The target is an RNA-directed DNA polymerase from Papilionoidea, or possibly one domain of it.

Target sequence (residues cited without a prefix): MAETPADFPVDVDLIASATKRDRTLSRVSHYVLSGWPDRVTDSELRPYWLHRSELSFHEECILFGCRVVVPPSLREPCLGALHKTHAGVVQTNALARSYVWWPQLNHDI

Starting antibody Fv (heavy chain H: and light chain L:, each numbered sequentially): VH: QVQLQQPGAELVQPGTSVRLSCKASGYDITKNYMHWVKQRPGQGLEWIGEILPKYGIANYNEKFKTKATLTVDKSSSTAYMQLSSLTSEDSAVYYCTRELYPGPGLEYWGQGTLVTVSA VL: DIQMTQSPASLSASVGETVTITCRASGNDGYFDAWYQQKQGKSPQLLVYNTDFLEDGVPSRFSGSESGTQYSLKINSLQPEDFGSYYCQHLFRDVLTFGSGTKLELK

Backbone model:
Amino acid sequence: MAETPADFPVDVDLIASATKRDRTLSRVSHYVLSGWPDRVTDSELRPYWLHRSELSFHEECILFGCRVVVPPSLREPCLGALHKTHAGVVQTNALARSYVWWPQLNHDI
Amino acid sequence: QVQLQQPGAELVQPGTSVRLSCKASGYDITKNYMHWVKQRPGQGLEWIGEILPKYGIANYNEKFKTKATLTVDKSSSTAYMQLSSLTSEDSAVYYCTRELYPGPGLEYWGQGTLVTVSA
Amino acid sequence: DIQMTQSPASLSASVGETVTITCRASGNDGYFDAWYQQKQGKSPQLLVYNTDFLEDGVPSRFSGSESGTQYSLKINSLQPEDFGSYYCQHLFRDVLTFGSGTKLELK
Repeated sequence: MAETPADFPVDVDLIASATKRDRTLSRVSHYVLSGWPDRVTDSELRPYWLHRSELSFHEECILFGCRVVVPPSLREPCLGALHKTHAGVVQTNALARSYVWWPQLNHDI
Repeated sequence: QVQLQQPGAELVQPGTSVRLSCKASGYDITKNYMHWVKQRPGQGLEWIGEILPKYGIANYNEKFKTKATLTVDKSSSTAYMQLSSLTSEDSAVYYCTRELYPGPGLEYWGQGTLVTVSA
Repeated sequence: DIQMTQSPASLSASVGETVTITCRASGNDGYFDAWYQQKQGKSPQLLVYNTDFLEDGVPSRFSGSESGTQYSLKINSLQPEDFGSYYCQHLFRDVLTFGSGTKLELK
């Protein structure tokens, strides 16, 4: 599991629990572990399907490369932490954003 | 091999409390939600509540909020449910059951404890 | 709070028939649904979770589906071991609700 910064408000155990209870991410977890269908029609699944080769499942979390996929319910706290770290040096902000991912993350910043 | 062990029966008196146990083996009890389910004789399944054992955080069906208390002893890998102020309405089989990872389905079930509340 | 309406309450069928059991959740989109089989005197057993994923070891003659707030379990070509009780389950915002059950009996 990639480590999050010490002052990051969303810990990985909360991410794991919320991932399990998110309908889209629980299906993504299943497909990562068991194989993806050739096509998906569900618009919620499509961004994950498009990135399927970069997704993995580790210690109850979905990873996009080395970044932890954040479930929708935890994205607001995560954005708050990213804004807080943006008050610091640019390098600190880049490292904070390098730990998390979700579809359209850049738009939500 | 995952197993959830429950005592087979409890005979109790009205107005008392009982604590039902569910001993988990074959997995790390902190990894999965544990649920408790009531089934009266000849009737359907009724969800009582769940506990996330790592944090000790329980969530209850509103109907059972004042009846049931869920706890976990991590060191003994045992989940507990205490039922208070017992009445004949509490006579039932009580199951513990472990939630599936990934995805929420109740995959492993104990054999159930038959609670009989008798005068 | 979610109300689950499961139908039929009982169903008689012969070996080799195909049957469908349905559940309808009141008031919102299903988030997670599952199906369980319970034989007389035994604990329930998971068949299908998250709408249409089969639990390991469950025969492919079982399938789940959804349409809006309605969820269905279909059993193709019934076998003698399929008779028993069936329950649907819905999970929404950490509230889990079971359907009232369907007793599937040999005709």

All structures and binding effects described here are predicted by computation, and none has been measured at the bench.

## Mutant 1

What do H:L100F, L:F32L and L:Y49W do to the starting design?

Together they give a predicted gain. Framework residue L:W49 packs against H30, which tyrosine only grazed, plausibly thanks to its broader ring. In CDR-L1, L:L32 keeps R21 and R23 but gives up D22 and S26, while H:F100 in CDR-H3 brushes K20 as leucine did. Elsewhere, H:N32 reaches K20, H:K54 pairs with D11, and H:Y55 shifts from D13 to D11. No single mutation can be credited, and all three carry forward as the template.

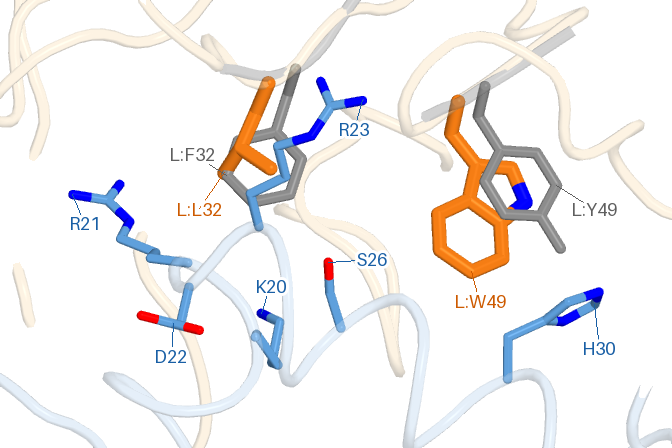
L:F32L and L:Y49W near K20, R21, D22, R23, S26 and H30, with old side chains gray, new ones orange and target residues blue. Dashes in these pictures mark polar contacts in a single prediction; the text goes by what most predictions agree on, which may be fewer bonds.

## Mutant 2

How does the template respond to H:E50Y and L:T51Q?

It is predicted to bind far worse. H:E50 in CDR-H2 forms a salt bridge with R21, whereas tyrosine hardly reaches that arginine. The lost charge pair probably outweighs the new hydrogen bond from L:Q51 in CDR-L2 to R27. Neither mutation is kept.

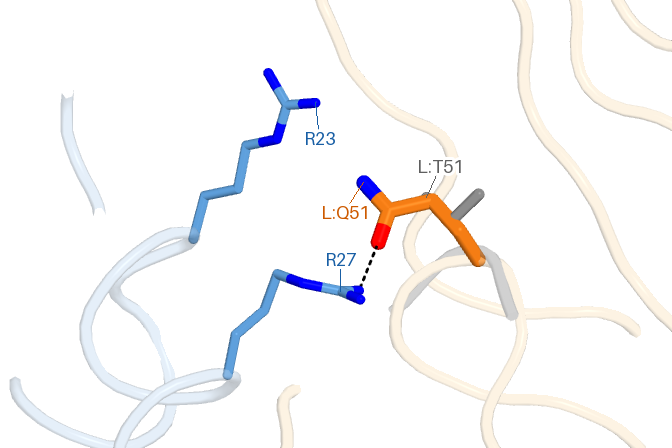
L:T51Q with target R23 and R27.

## Mutant 3

What about H:N32D with H:Y55F?

This pair is expected to enhance affinity. In CDR-H1, aspartate turns a hydrogen bond with K20 into a salt bridge, a natural match for lysine. In CDR-H2, H:F55 gives up the hydrogen bond to D11 but packs against D11 and D13 as well as L14. Either change could be responsible, and both join the template.

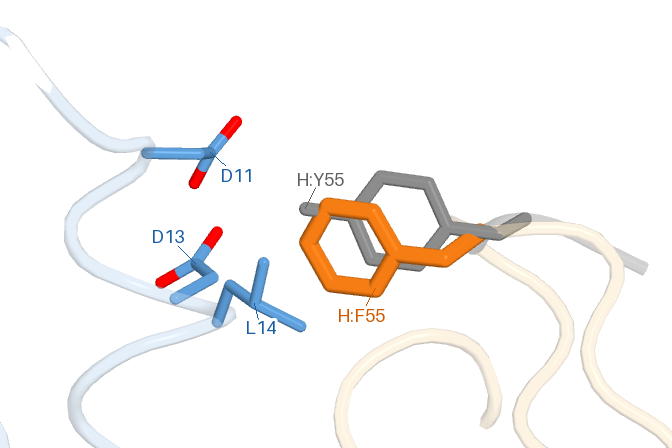
H:Y55F with target D11, D13 and L14.

## Mutant 4

What happens when CDR-H3 takes H:Y101E, H:P102I and H:L106Q?

The trio is predicted to improve binding. Proline rested on S29, H30 and L33, while the branched H:I102 fits against K20, S26, S29 and F57. H:F100 adds a backbone hydrogen bond to K20 and L:W49 reaches S26, although H:E99 loses its K20 salt bridge.

H:E101 gives up tyrosine's packing on A16 and K20 and sits near the like-charged E60, and H:Q106 has no lasting contact. Isoleucine's fit is therefore a plausible but untested explanation. This mutant becomes the template.

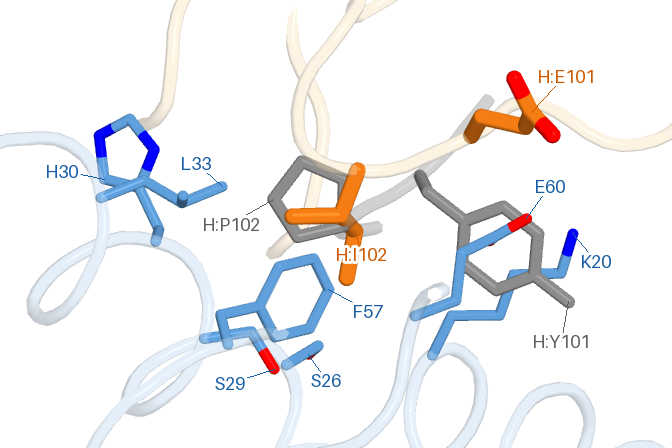
H:P102I and H:Y101E among target K20, S26, S29, H30, L33, F57 and E60.

## Mutant 5

How do two tyrosines, H:I102Y and L:L91Y, fare?

They bring a large predicted loss. H:Y102 touches L33 and F57 but leaves K20, S26 and S29, suggesting that the ring cannot sit where isoleucine does. In CDR-L3, L:Y91 adds a hydrogen bond to R21, but nearby L:D94 loses its salt bridge to that residue. The template stands.

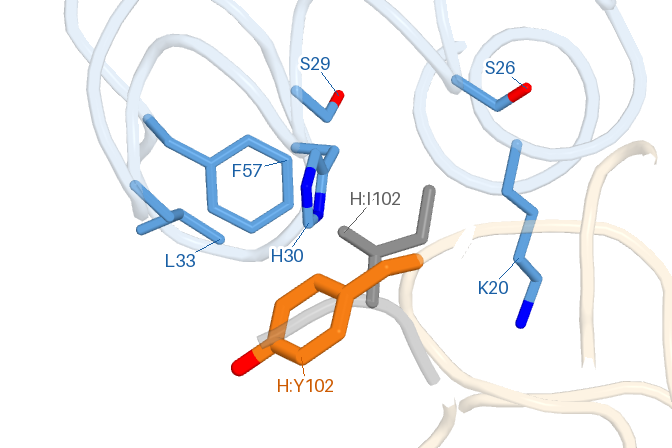
H:I102Y among target K20, S26, S29, H30, L33 and F57.

## Mutant 6

What follows from H:Y33V, L:D52L and L:F53R?

They are expected to hurt badly, and the complex cannot be modelled with confidence. In the template, H:Y33 packs on R21, L:D52 pairs with R27, and L:F53 lies against R27, H30 and Y31. Removing two rings and an acid while placing a positive charge near R27 could explain the result. All three are dropped.

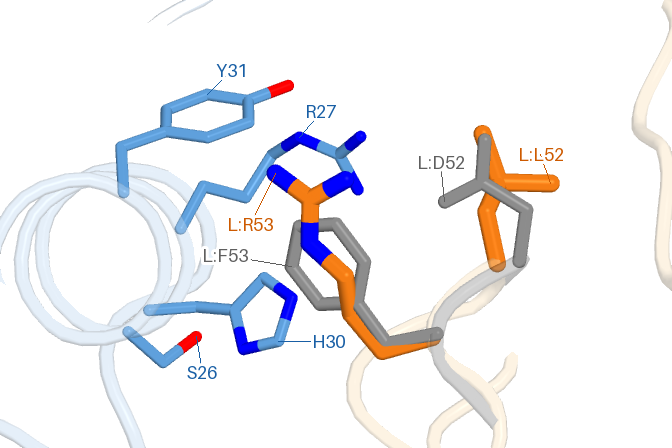
L:F53R and L:D52L laid onto the template's pose, near S26, R27, H30 and Y31.

## Mutant 7

Do H:L52Y, H:E99M and H:I102L make a difference?

Predicted binding is about the same. H:Y52 packs on L14 and S17 and hydrogen-bonds to S17 and the backbone of D13 and L14, where leucine only skimmed S17. However, H:M99 loses glutamate's salt bridge to R21, and H:L102 retains only K20. Gains and losses may cancel, and the template is unchanged.

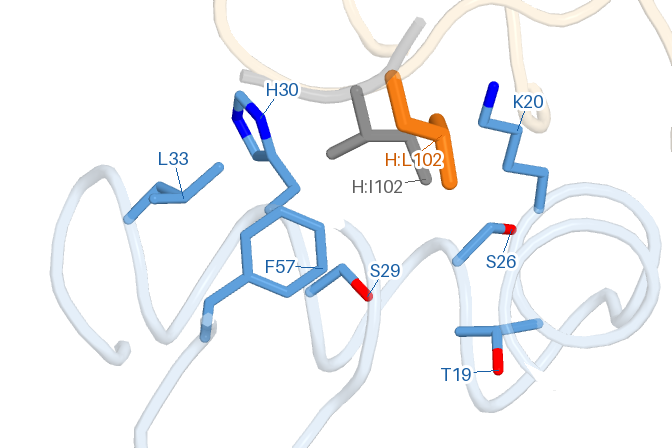
H:I102L among target T19, K20, S26, S29, H30, L33 and F57.

## Mutant 8

Where do H:F55W, L:L32S and L:D94N lead?

The mutant is predicted to bind worse. H:W55 keeps D11 and L14 but misses D13, and the small L:S32 no longer packs on R21 and R23. L:N94 offers R21 a neutral hydrogen bond in place of a salt bridge. Each may contribute, and none is retained.

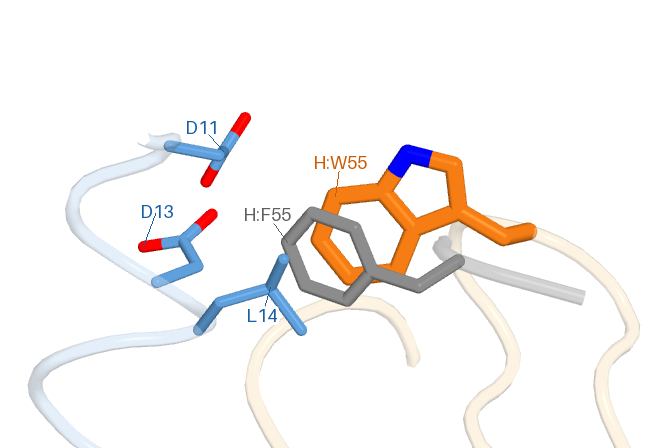
H:F55W with target D11, D13 and L14.

## Mutant 9

What is the effect of L:F53W and L:L91F?

These larger side chains are expected to reduce affinity. L:W53 packs on and hydrogen-bonds to H30 but loses R27 and Y31. L:F91 contacts R21 just as leucine does, so the poorer fit at L:53 seems the likelier cause. The template stays.

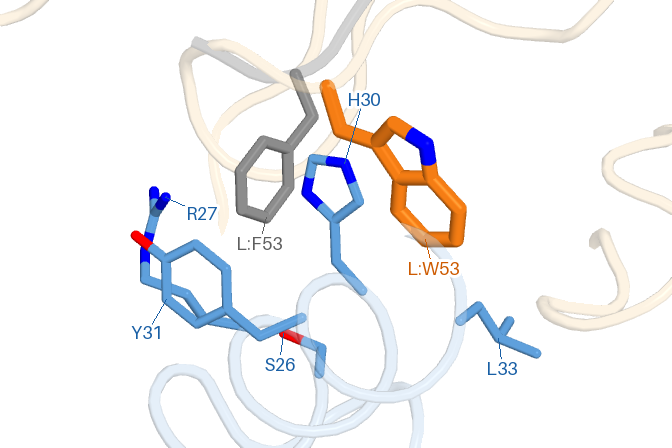
L:F53W near target S26, R27, H30, Y31 and L33.

## Mutant 10

How much do H:Y33F and L:G30E matter?

Little change in affinity is predicted. H:F33 still packs on R21, which suggests that the hydroxyl is dispensable. Glycine in CDR-L1 only grazed R23, and L:E30 forms no stable contact despite its complementary charge. Neither is adopted.

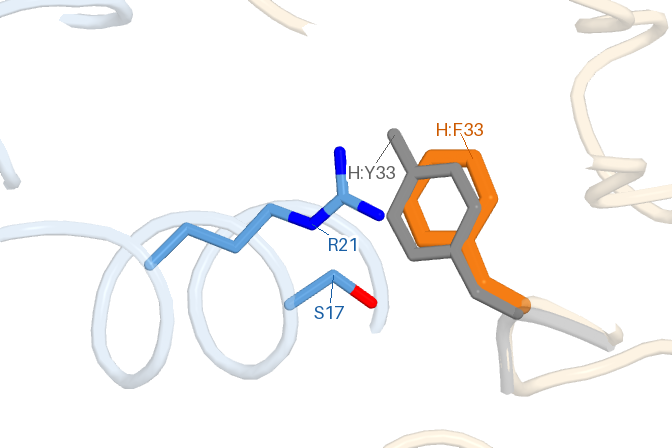
H:Y33F with target S17 and R21.

## Mutant 11

What if H:I102Y comes with H:Q106S?

This combination is predicted to impair binding severely. H:Y102 again keeps F57 and picks up L33 at the expense of K20, S26 and S29, and L:W49 again loses S26. Neither residue at H:106 holds a target contact, so the tyrosine is the probable cause here and in mutant 5. Both mutations are discarded.

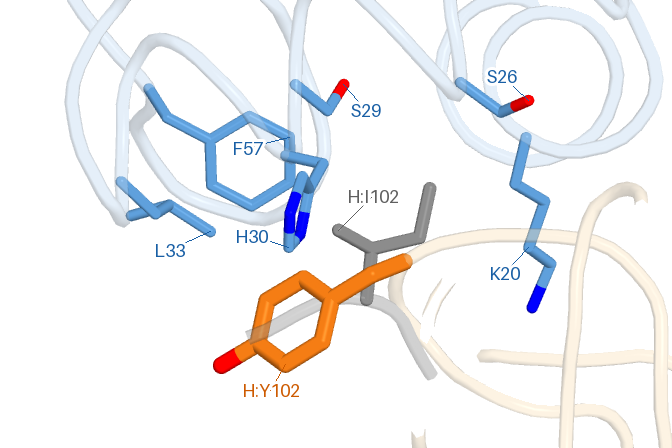
H:I102Y beside target K20, S26, S29, H30, L33 and F57.

## Mutant 12

What do two serines, H:L52S and L:F53S, do?

The result is a steep predicted loss, with no reliable model of the complex. In the template, H:L52 scarcely meets S17, whereas L:F53 covers R27, H30 and Y31. Losing that ring is the more plausible explanation, though it is not tested alone. The template remains.

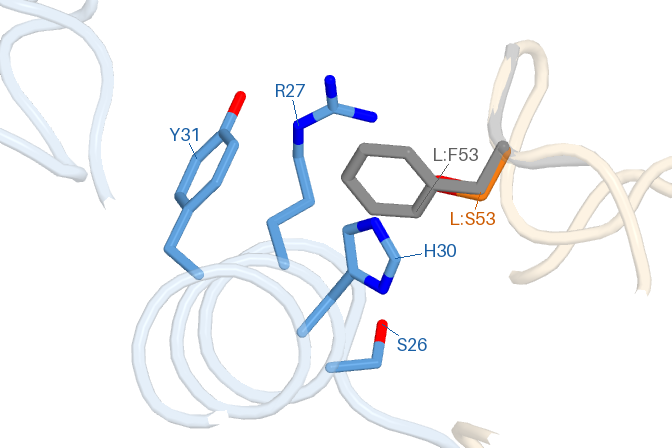
L:F53S laid onto the template's pose, near S26, R27, H30 and Y31.

## Mutant 13

How do H:E101M and L:F53V compare with the template?

They are expected to hurt. H:M101 keeps the packing on E60 without the like charge, which looks favorable. But L:V53 reaches only H30, apparently too short to span R27 and Y31 as well. Neither carries forward.

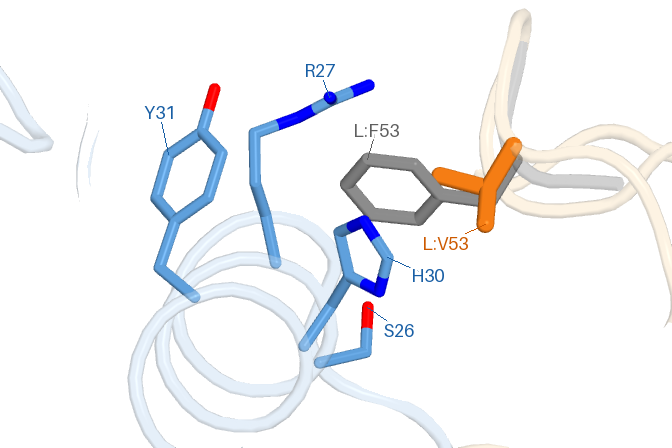
L:F53V near target S26, R27, H30 and Y31.

## Mutant 14

What comes of H:K54N, H:E101H and L:T51D?

A loss is predicted. H:K54 forms salt bridges with D11 and D13, while asparagine only brushes D13, and H:F100 also loses its backbone bond to K20. H:H101 gains a hydrogen bond to E60, and L:D51 turns a hydrogen bond with R23 into a salt bridge. These seemingly cannot make up for the lysine, and the template is kept.

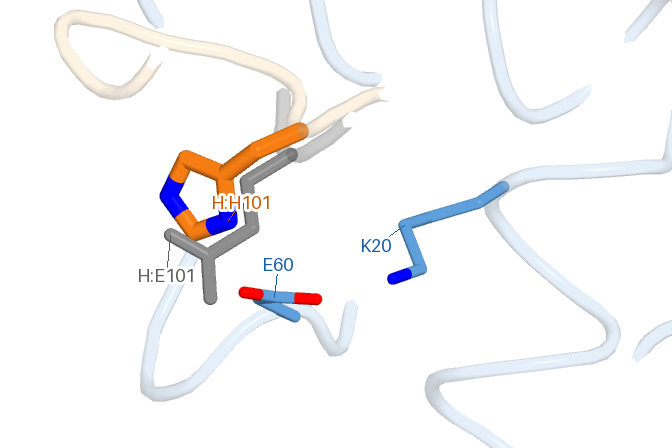
H:E101H with target K20 and E60.

## Mutant 15

And H:Y33R, H:I102D and L:G30F?

This mutant is predicted to bind much worse. H:R33 hydrogen-bonds to S17 but puts a positive charge beside R21. H:D102 makes only glancing contact with K20, S26 and S29 and loses F57, while L:F30 finds no steady partner. Repulsion and lost nonpolar packing probably both count, and the mutations are set aside.

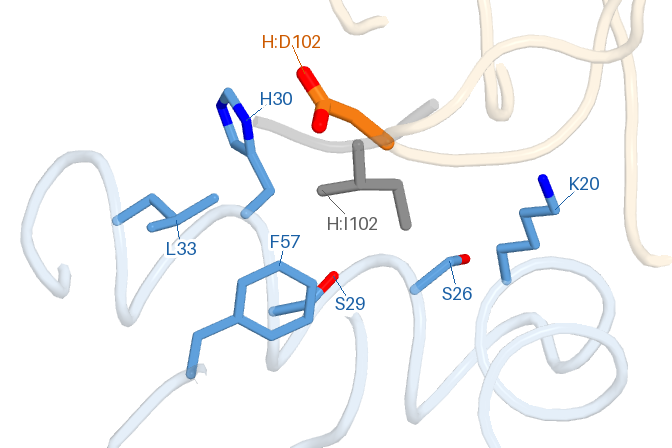
H:I102D among target K20, S26, S29, H30, L33 and F57.

## What does this target want from a binder?

The best design is mutant 4, which has a confidently modelled interface and is predicted to bind far better than the start. It carries H:N32D, H:Y55F, H:L100F, H:Y101E, H:P102I, H:L106Q, L:F32L and L:Y49W.

Final sequence: VH: QVQLQQPGAELVQPGTSVRLSCKASGYDITKDYMHWVKQRPGQGLEWIGEILPKFGIANYNEKFKTKATLTVDKSSSTAYMQLSSLTSEDSAVYYCTREFEIGPGQEYWGQGTLVTVSA VL: DIQMTQSPASLSASVGETVTITCRASGNDGYLDAWYQQKQGKSPQLLVWNTDFLEDGVPSRFSGSESGTQYSLKINSLQPEDFGSYYCQHLFRDVLTFGSGTKLELK

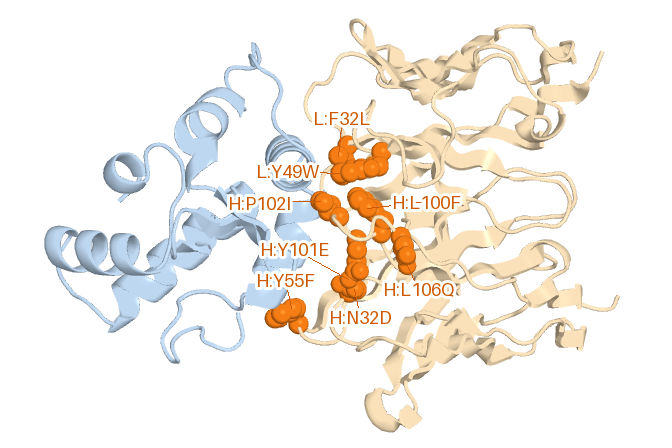
The final complex, with the target pale blue, the binder pale orange and side chains that differ from the start as orange spheres.

The predictions favor matching the target's charges. Acids face its basic helical residues: H:D32 meets K20, H:E50, H:E99 and L:D94 surround R21, L:E66 meets R23, and L:D52 meets R27. Lysines at H:31 and H:54 serve the acidic patch of D11 and D13.

They also favor nonpolar side chains of the right size: isoleucine at H:102 between K20, S26, S29 and F57, and phenylalanine at L:53 across R27, H30 and Y31. Tyrosine or phenylalanine at H:33 covers R21, with H:F55, L:L32, L:W49 and L:L91 completing the packing.

Since mutations always come in groups, individual roles are inferred. The predictions argue against tyrosine or aspartate at H:102, larger or smaller replacements for L:F53, added positive charge beside R21 or R27, and giving up the salt bridges of H:E50 or H:K54.